An arginine flanked by acidic side chains stands out on the strands of this target, a DUF4145 domain-containing protein, beside a stretch of mostly nonpolar surface. A helical minibinder of 67 residues lies across both. All structures and outcomes here come from computed predictions of the interface, not from measurements.

Target sequence: MNEIPKKCPICEYAGIQTILSKTKPVQGKNFGSAAYMVWVTKCENCQQPAAYRVDLNPVGNPIRFELIVPIATKIHDISQVIMDLSDRFVDTYHQAQIAERYGLTEIAGMGYRKALEILVTDFAMKDLFVTDEEAVKLPLSQLINKIPNEEIRDTAKAGAWIGNDEAHYFRENPNYGIDELKGWLSAFMSYVETVEKTKQASELVNSKNKLKPKSQN

Starting binder: NDDSETIDEEIRRIAERAIDQLRKQGNDRNAESVEPLAASVKDYPEEVKKIILQLLQDLYPILAALS

Predicted structure:
């Protein structure tokens, strides 16, 4: 028998969730859809409840678990490096993910666009020597232009263009949507992580290089 | 009216609002997943009813604020 995902969606406890209730099986509304149940659970570690959609095979055994509530509160695709750089980004990105999960696609797209602007701005102030005054005055395109890597500038520009489509009544780029925006945002996050991590490595190397001449003598 | 009937009605009311909002946004799958929580509310133990109400009360304000 398939089991509930072994990881609590709130506290990440790696153990069995206690099943408090199961609904009766209900047939999915789409033609050919699997029957499903809803299971209400409680985490034995944090005591927080959850509800899962449980798809069933034809003989009535669980084959897939999908979290309904709570809304996932942990962001597993954001590194500690990004979290340390920008709490505002983390909060906004999380809000966009929540909106998307509940099918609020226009709101989610605007949220991801805002998250991109926040991350570019905080990265520029941290790593590209942009002052607070400049960050307030400069449009996003000018902050992006300060990024030294051409391919990363293009990635951020593409995200900003599609993000503008999400905020506007008419789409200028109808073949690109929220999935592309998310992908380009993810690529930009990876670049920021790389910049931050390589700065840490360079600081170590520079610290040893300063000591190296003294140690040799 | 007794406390059991009051909680059952509150669960149904909040679930109906959440389902309606999800369907207006075209999210039929999540609306479908919420429906069974309300459909069998009389059959749940009282402790489970309180948990379901808590989950729906956490969910609905987010949906309402985004409408």
């Amino acid at each position: 028998m398939n089991e509930i995902p072994k990881k609590c969606p709130i506290c990440e406890y790696a153990g069995i969730q206690t099943i408090l209730s199961k609904t009766k099986p209900v047939q999915g509304k789409n033609f050919g859809s699997a029957a499903y149940m809803v299971w209400v659970t409680k985490c034995e570690n944090c005591q927080q409840p959850a509800a899962y959609r449980v798809d069933l095979n034809p003989v009535g055994n669980p084959i897939r678990f999908e979290l309904i509530v709570p809304i996932a509160t942990k962001i597993h695709d954001i590194s500690q490096v990004i979290m340390d750089l920008s709490d505002r980004f983390v909060d906004t990105y999380h809000q966009a993910q929540i909106a998307e999960r509940y099918g609020l696609t226009e709101i989610a797209g605007m949220g991801y666009r805002k998250a991109l602007e926040i991350l570019v701005t905080d990265f520029a102030m941290k790593d590209l020597f942009v002052t607070d005054e400049e960050a307030v005055k400069l449009p996003l395109s000018q902050l992006i232009n300060k990024i030294p890597n051409e391919e990363i500038r293009d990635t951020a520009k593409a995200g900003a263009w599609i993000g503008n489509d999400e905020a506007h009544y008419f789409r200028e780029n109808p073949n690109y949507g929220i999935d592309e925006l998310k992908g380009w945002l993810s690529a930009f996050m990876s670049y920021v992580e790389t910049v931050e991590k390589t700065k840490q490595a360079s600081e170590l190397v520079n610290s040893k290089n300063k000591l190296k001449p003294k140690s040799q003598n | 009216n007794d406390d059991s009937e009051t909680i059952d009605e509150e669960i149904r009311r909040i679930a109906e609002r959440a389902i309606d909002q999800l369907r207006k946004q075209g999210n039929d799958r999540n609306a479908e997943s919420v429906e069974p929580l309300a459909a069998s509310v009389k059959d749940y133990p009282e402790e489970v009813k309180k948990i379901i109400l808590q989950l729906l009360q956490d969910l609905y304000p987010i949906l309402a604020a985004l409408s």

Each candidate is made from the template, the best design so far. Mutated residues belong to the binder, and the residues they contact belong to the target.

## Candidate 1

Glutamine 25 to tyrosine changes a residue with no steady contact, and isoleucine 52 to tyrosine one that grazes Val40. Is this candidate predicted to outperform the template at binding?

No, it underperforms, and no reliable pose emerges. Tyrosine may be too bulky beside Val40, but neither mutation is tested alone.

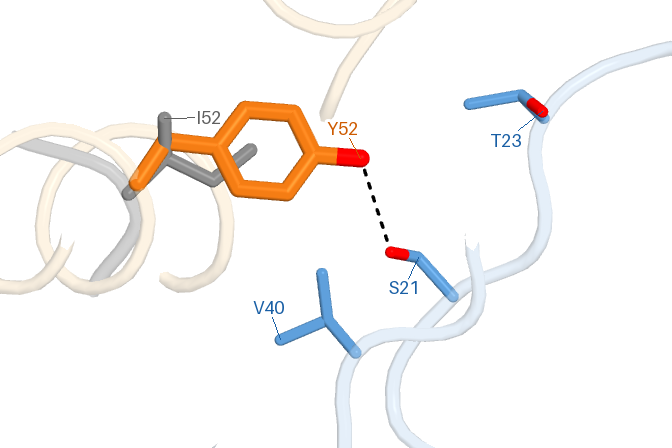
Isoleucine 52 (gray) to tyrosine (orange), with target Ser21, Thr23 and Val40 (blue). Each close-up shows one of several predicted models, with close polar atoms joined by dashes; only those that persist from model to model count as bonds in the text.

## Candidate 2

Serine 40 to glutamine and proline 61 to alanine replace residues without steady contacts. Is the candidate likely to gain or lose affinity?

It is predicted to gain a great deal, and becomes the template. Gln40 packs against Thr23 and Lys24 and hydrogen-bonds to the Lys24 backbone, while Ala61 makes no lasting contact. Elsewhere, binder Asp43 forms a salt bridge with Lys24, and binder Ile52 and Ile62 meet Val40 and Tyr102, respectively. Glutamine's reach plausibly helps, though removing a helical proline may also matter.

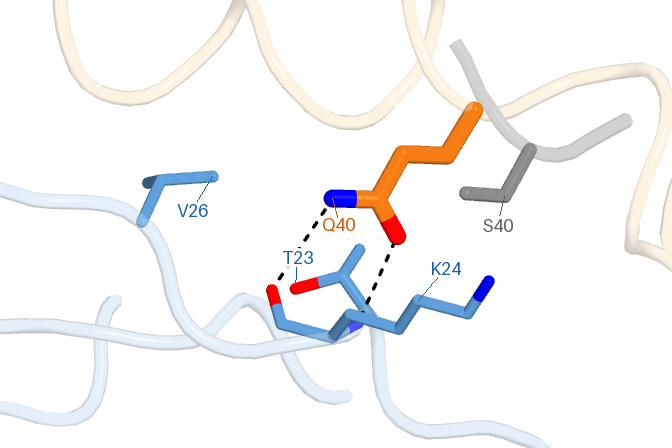
Serine 40 to glutamine, with target Thr23, Lys24 and Val26.

## Candidate 3

Binder Arg29 rests on Arg53, lies near Arg64 and forms salt bridges with Asp55 and Glu66. How would arginine 29 to aspartate change the interaction?

It is predicted to weaken it. Asp29 only brushes Arg53, and the salt bridges vanish. Pairing with the target's acids apparently outweighs the cost of sitting near its arginines.

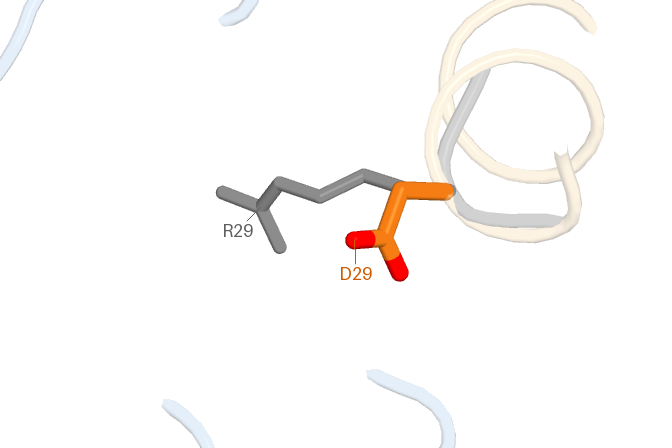
Arginine 29 to aspartate, with the old binder laid onto the new pose.

## Candidate 4

Arginine 29 to proline, leucine 37 to lysine and isoleucine 62 to valine alter, respectively, the salt bridges, a contact with Val38, and packing against Ile71 and Tyr102. Is the candidate predicted to bind less well than the template?

Yes, far less well, with no dependable pose. Lost salt bridges, a helix strained by proline and a charge against nonpolar Val38 could each contribute.

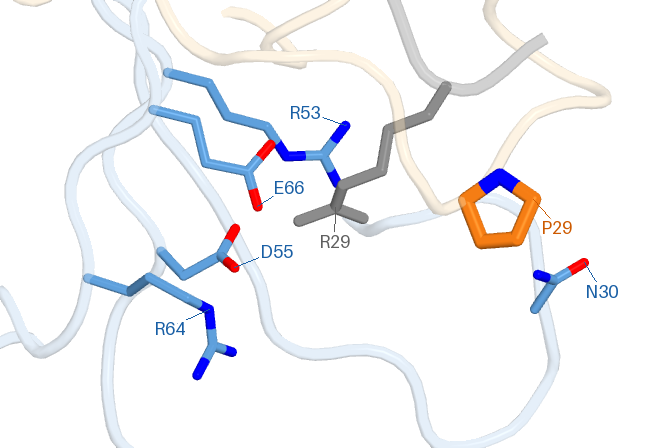
Arginine 29 to proline, laid onto the earlier pose, with target Arg53, Asp55, Arg64 and Glu66.

## Candidate 5

Binder Ser33 hydrogen-bonds to Arg53 and touches Ile68; Pro36 meets Thr23, Tyr36 and Val38; Leu55 covers Pro49, Ala50 and Val69. With serine 33 to glutamate, proline 36 to phenylalanine and leucine 55 to phenylalanine, is predicted binding better, worse or the same?

Far worse, and the binder cannot be placed with confidence. Enlarging three interface residues at once may overcrowd the surface.

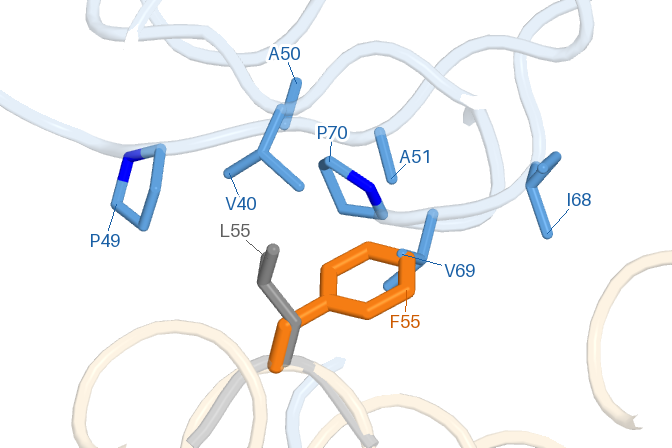
Leucine 55 to phenylalanine, laid onto the earlier pose, with target Pro49, Ala50 and Val69.

## Candidate 6

Arginine 29 to histidine replaces the partner of Asp55 and Glu66, and isoleucine 51 to leucine a neighbor of Pro49. Is this candidate expected to outperform the template?

No, they perform alike. His29 packs against Arg53 and hydrogen-bonds to Glu66, Leu51 still meets Pro49, and binder Asp43 loses its salt bridge. A hydrogen bond to Glu66 may substitute for arginine's charge pairing. The template stays.

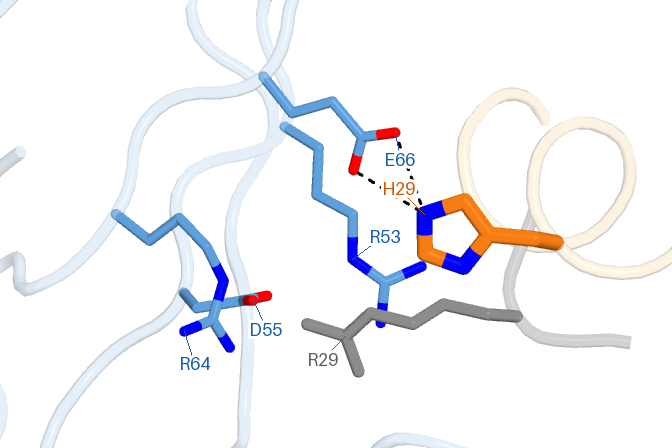
Arginine 29 to histidine, with target Arg53, Asp55, Arg64 and Glu66.

## Candidate 7

Binder Ile62 lies against Ile71 and Tyr102. Is isoleucine 62 to tyrosine likely to raise or lower affinity?

Likely neither; predicted affinity holds. Tyr62 keeps the Ile71 contact but not the one with Tyr102, which suggests that the latter is dispensable.

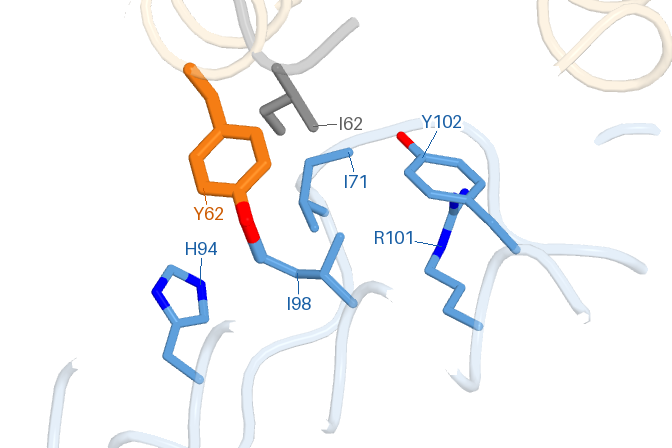
Isoleucine 62 to tyrosine, with target Ile71, Ile98 and Tyr102.

## Candidate 8

Serine 33 to glycine, proline 36 to leucine and leucine 37 to glycine alter the face that meets Arg53, Ile68, Thr23, Tyr36 and Val38. How would they change the modelled interaction?

They likely wouldn't change its strength. The glycines make only glancing contact, while Leu36 keeps proline's partners and adds Val26 and Met37. Binder Arg29 gains a backbone hydrogen bond to Arg53 and binder Asn30 reaches Ile68, but binder Glu32 and Glu35 lose polar links to Tyr36 and Lys29, respectively. Gains and losses may cancel.

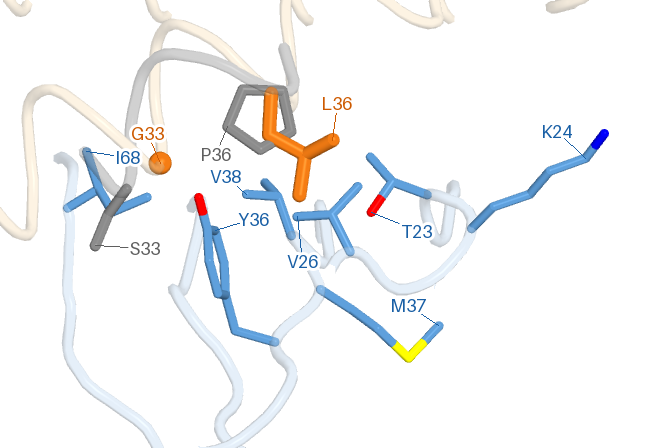
Proline 36 to leucine and serine 33 to glycine, with target Val26, Tyr36, Val38 and Ile68.

## Candidate 9

Binder Glu32 pairs with Arg53 and touches Lys29 and Tyr36, while Ile62 meets Ile71 and Tyr102. With glutamate 32 to aspartate and isoleucine 62 to tyrosine, is the candidate predicted to bind less well?

No, just as well. Asp32 forms its salt bridge with Lys29 instead, Tyr62 keeps both partners, and binder Asp43 loses its bridge to Lys24. The shorter acid seems to compensate by switching partners.

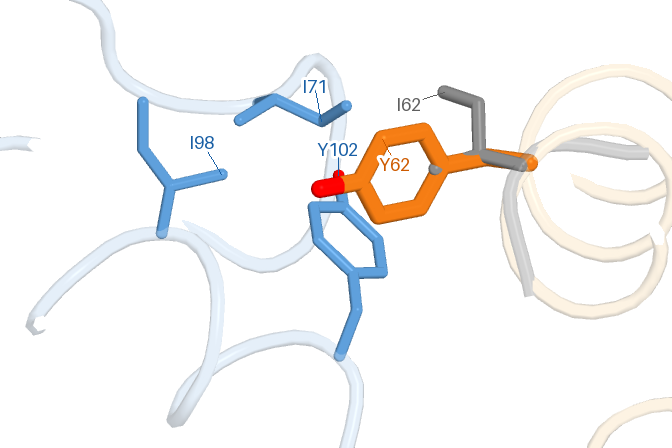
Isoleucine 62 to tyrosine, with the old binder laid onto the new pose, beside target Ile71, Ile98 and Tyr102.

## Candidate 10

Arginine 29 to glutamate changes the residue bridging Asp55 and Glu66, and valine 48 to asparagine one that skims Leu20 and Ser21. Is predicted binding better, worse or the same?

Far worse. Asn48 hydrogen-bonds to the Leu20 backbone, but Glu29 sits near the like-charged Glu66, and binder Ile62 leaves Tyr102. Charge reversal is the likelier cause, given the earlier result with aspartate alone.

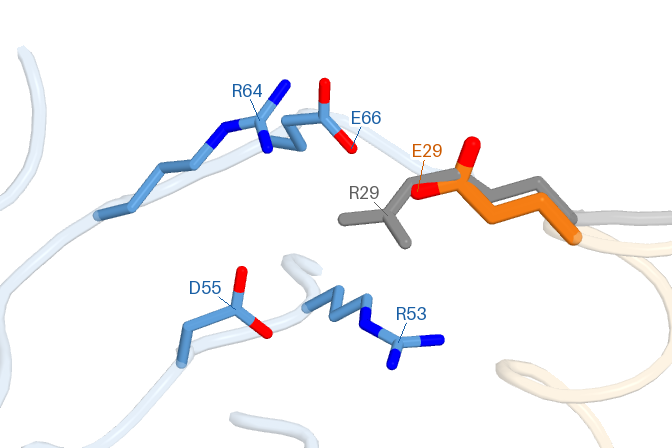
Arginine 29 to glutamate, with target Arg53, Asp55, Arg64 and Glu66.

## Candidate 11

Binder Ser33 bonds to Arg53, Val34 grazes Ile68, and Ile62 meets Ile71 and Tyr102. With serine 33 to tyrosine, valine 34 to tyrosine and isoleucine 62 to phenylalanine, is the candidate predicted to outperform the template?

No, it underperforms badly, with no trustworthy pose. Since position 62 accepts a ring, crowding at 33 or 34 is the more plausible explanation.

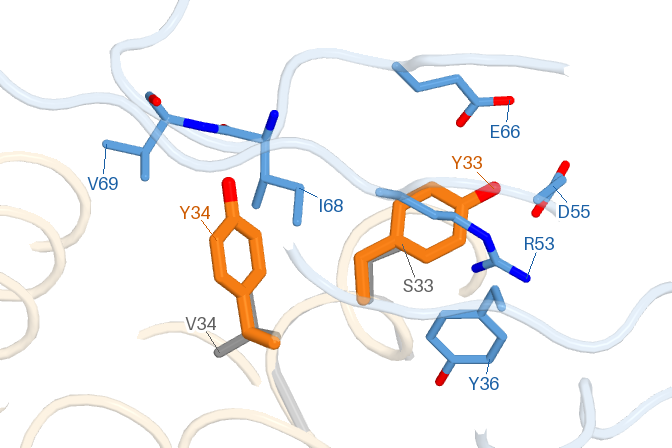
Serine 33 and valine 34 to tyrosine, laid onto the earlier pose, with target Tyr36, Arg53 and Ile68.

## Candidate 12

Arginine 29 to isoleucine and glutamate 32 to phenylalanine replace the partners of Asp55, Glu66 and Arg53. Is the candidate likely to gain or lose affinity?

It is predicted to lose heavily, and its placement is uncertain. Nonpolar side chains probably leave this charged patch unsatisfied.

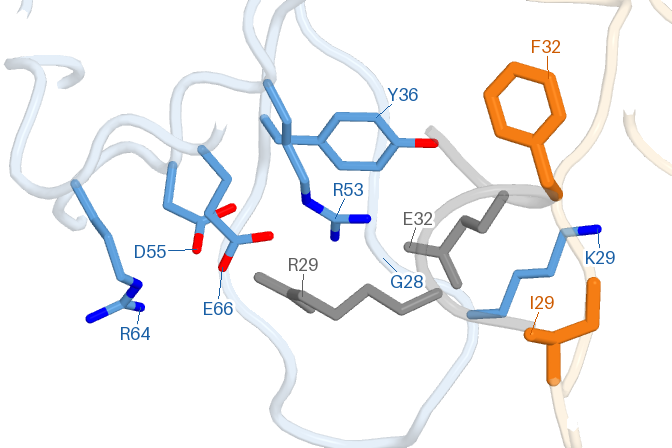
Glutamate 32 to phenylalanine and arginine 29 to isoleucine, laid onto the earlier pose, with target Lys29, Arg53, Asp55 and Glu66.

## Candidate 13

Binder Tyr44, in a loop, lightly brushes Thr23. How would tyrosine 44 to asparagine change the interaction?

It is predicted to strengthen it, and this candidate becomes the template. Asn44 hydrogen-bonds to Ser21, although binder Asp43 loses its salt bridge. A small amide appears to suit this polar spot better than a loosely placed ring.

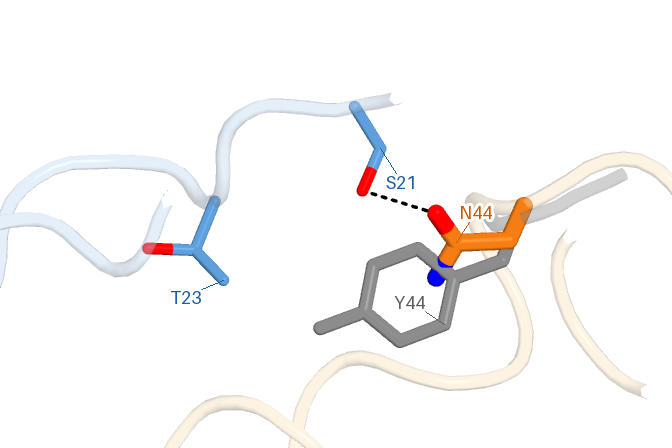
Tyrosine 44 to asparagine, with target Ser21 and Thr23.

## Candidate 14

Binder Asn30 grazes Tyr102; Pro36 meets Thr23, Tyr36 and Val38; Ile62 now touches Ile71 and Thr73. With asparagine 30 to lysine, proline 36 to leucine and isoleucine 62 to tyrosine, is the candidate predicted to bind less well?

No, better, and all three mutations enter the template. Lys30 lies against Ile68, Leu36 again adds Val26 and Met37, and Tyr62 keeps Ile71. Binder Arg29 gains a backbone hydrogen bond to Arg53, while binder Glu32 loses its Tyr36 contacts and a hydrogen bond to Lys29. Broader packing, this time with binder Ser33 and Leu37 intact, may explain the gain, but no mutation can be singled out.

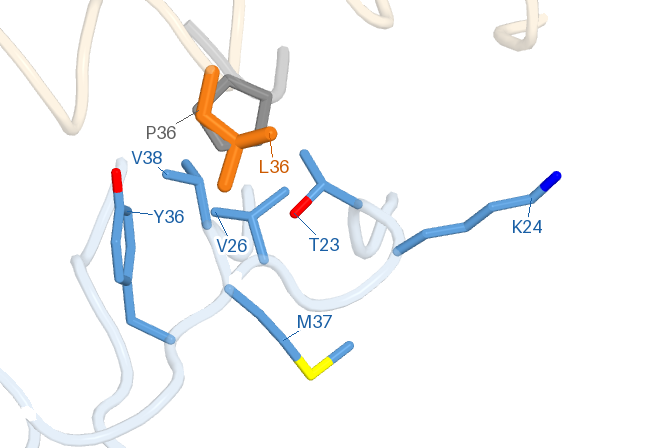
Proline 36 to leucine, with target Thr23, Val26, Tyr36, Met37 and Val38.

## Candidate 15

Binder Ile7, in the first helix, has no steady target contact. With isoleucine 7 to leucine, is predicted binding better, worse or the same?

The same. Leu7 also stays off the target, so this conservative swap presumably matters little.

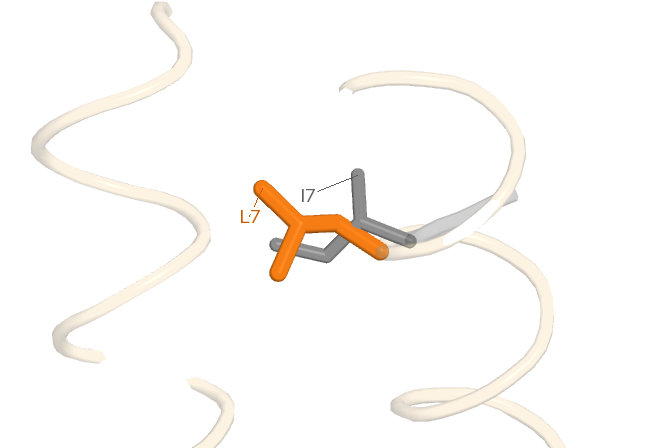
Isoleucine 7 to leucine, with no target residue close enough to draw.

## Candidate 16

Binder Glu35 now scarcely reaches Lys29. Is the glutamate 35 to methionine candidate predicted to outperform the template?

No, they perform alike. Met35 finds no steady partner, suggesting that the glutamate contributes little here.

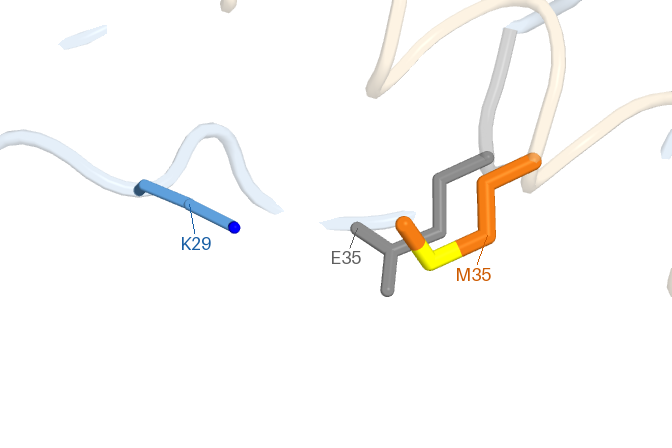
Glutamate 35 to methionine, with target Lys29.

## What the target favors

Candidate 14 is the best design, with a confidently modelled interface and far better predicted binding than the start. It carries Lys30, Leu36, Gln40, Asn44, Ala61 and Tyr62.

Final binder: NDDSETIDEEIRRIAERAIDQLRKQGNDRKAESVELLAAQVKDNPEEVKKIILQLLQDLYAYLAALS

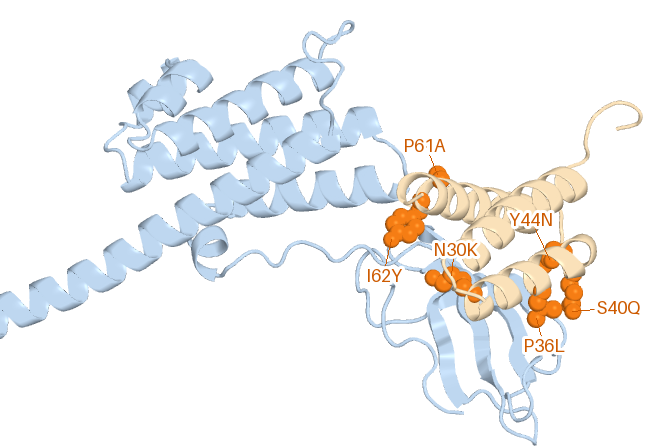
The final complex, with the target pale blue, the binder pale orange and the mutated side chains as orange spheres.

At the charged patch around target Arg53, the predictions favor a hydrogen-bond donor that reaches Glu66 from binder position 29, an acid at 32 and a small residue at 33. Across the nonpolar surface they favor aliphatic packing: leucine at 36, and the retained side chains at 37, 51, 52, 55 and 59 against target Val38, Val40, Pro49 and Val69. Lysine at 30 can rest on Ile68, and position 62 accepts isoleucine or tyrosine against Ile71. Along target Ser21 to Lys24, they favor hydrogen-bonding amides at 40 and 44.

The predictions argue against an acid at 29. On the less direct evidence of combined mutations, they also disfavor making 29 and 32 nonpolar, placing a charge at 37, and fitting bulky side chains at 33, 34, 52 or 55.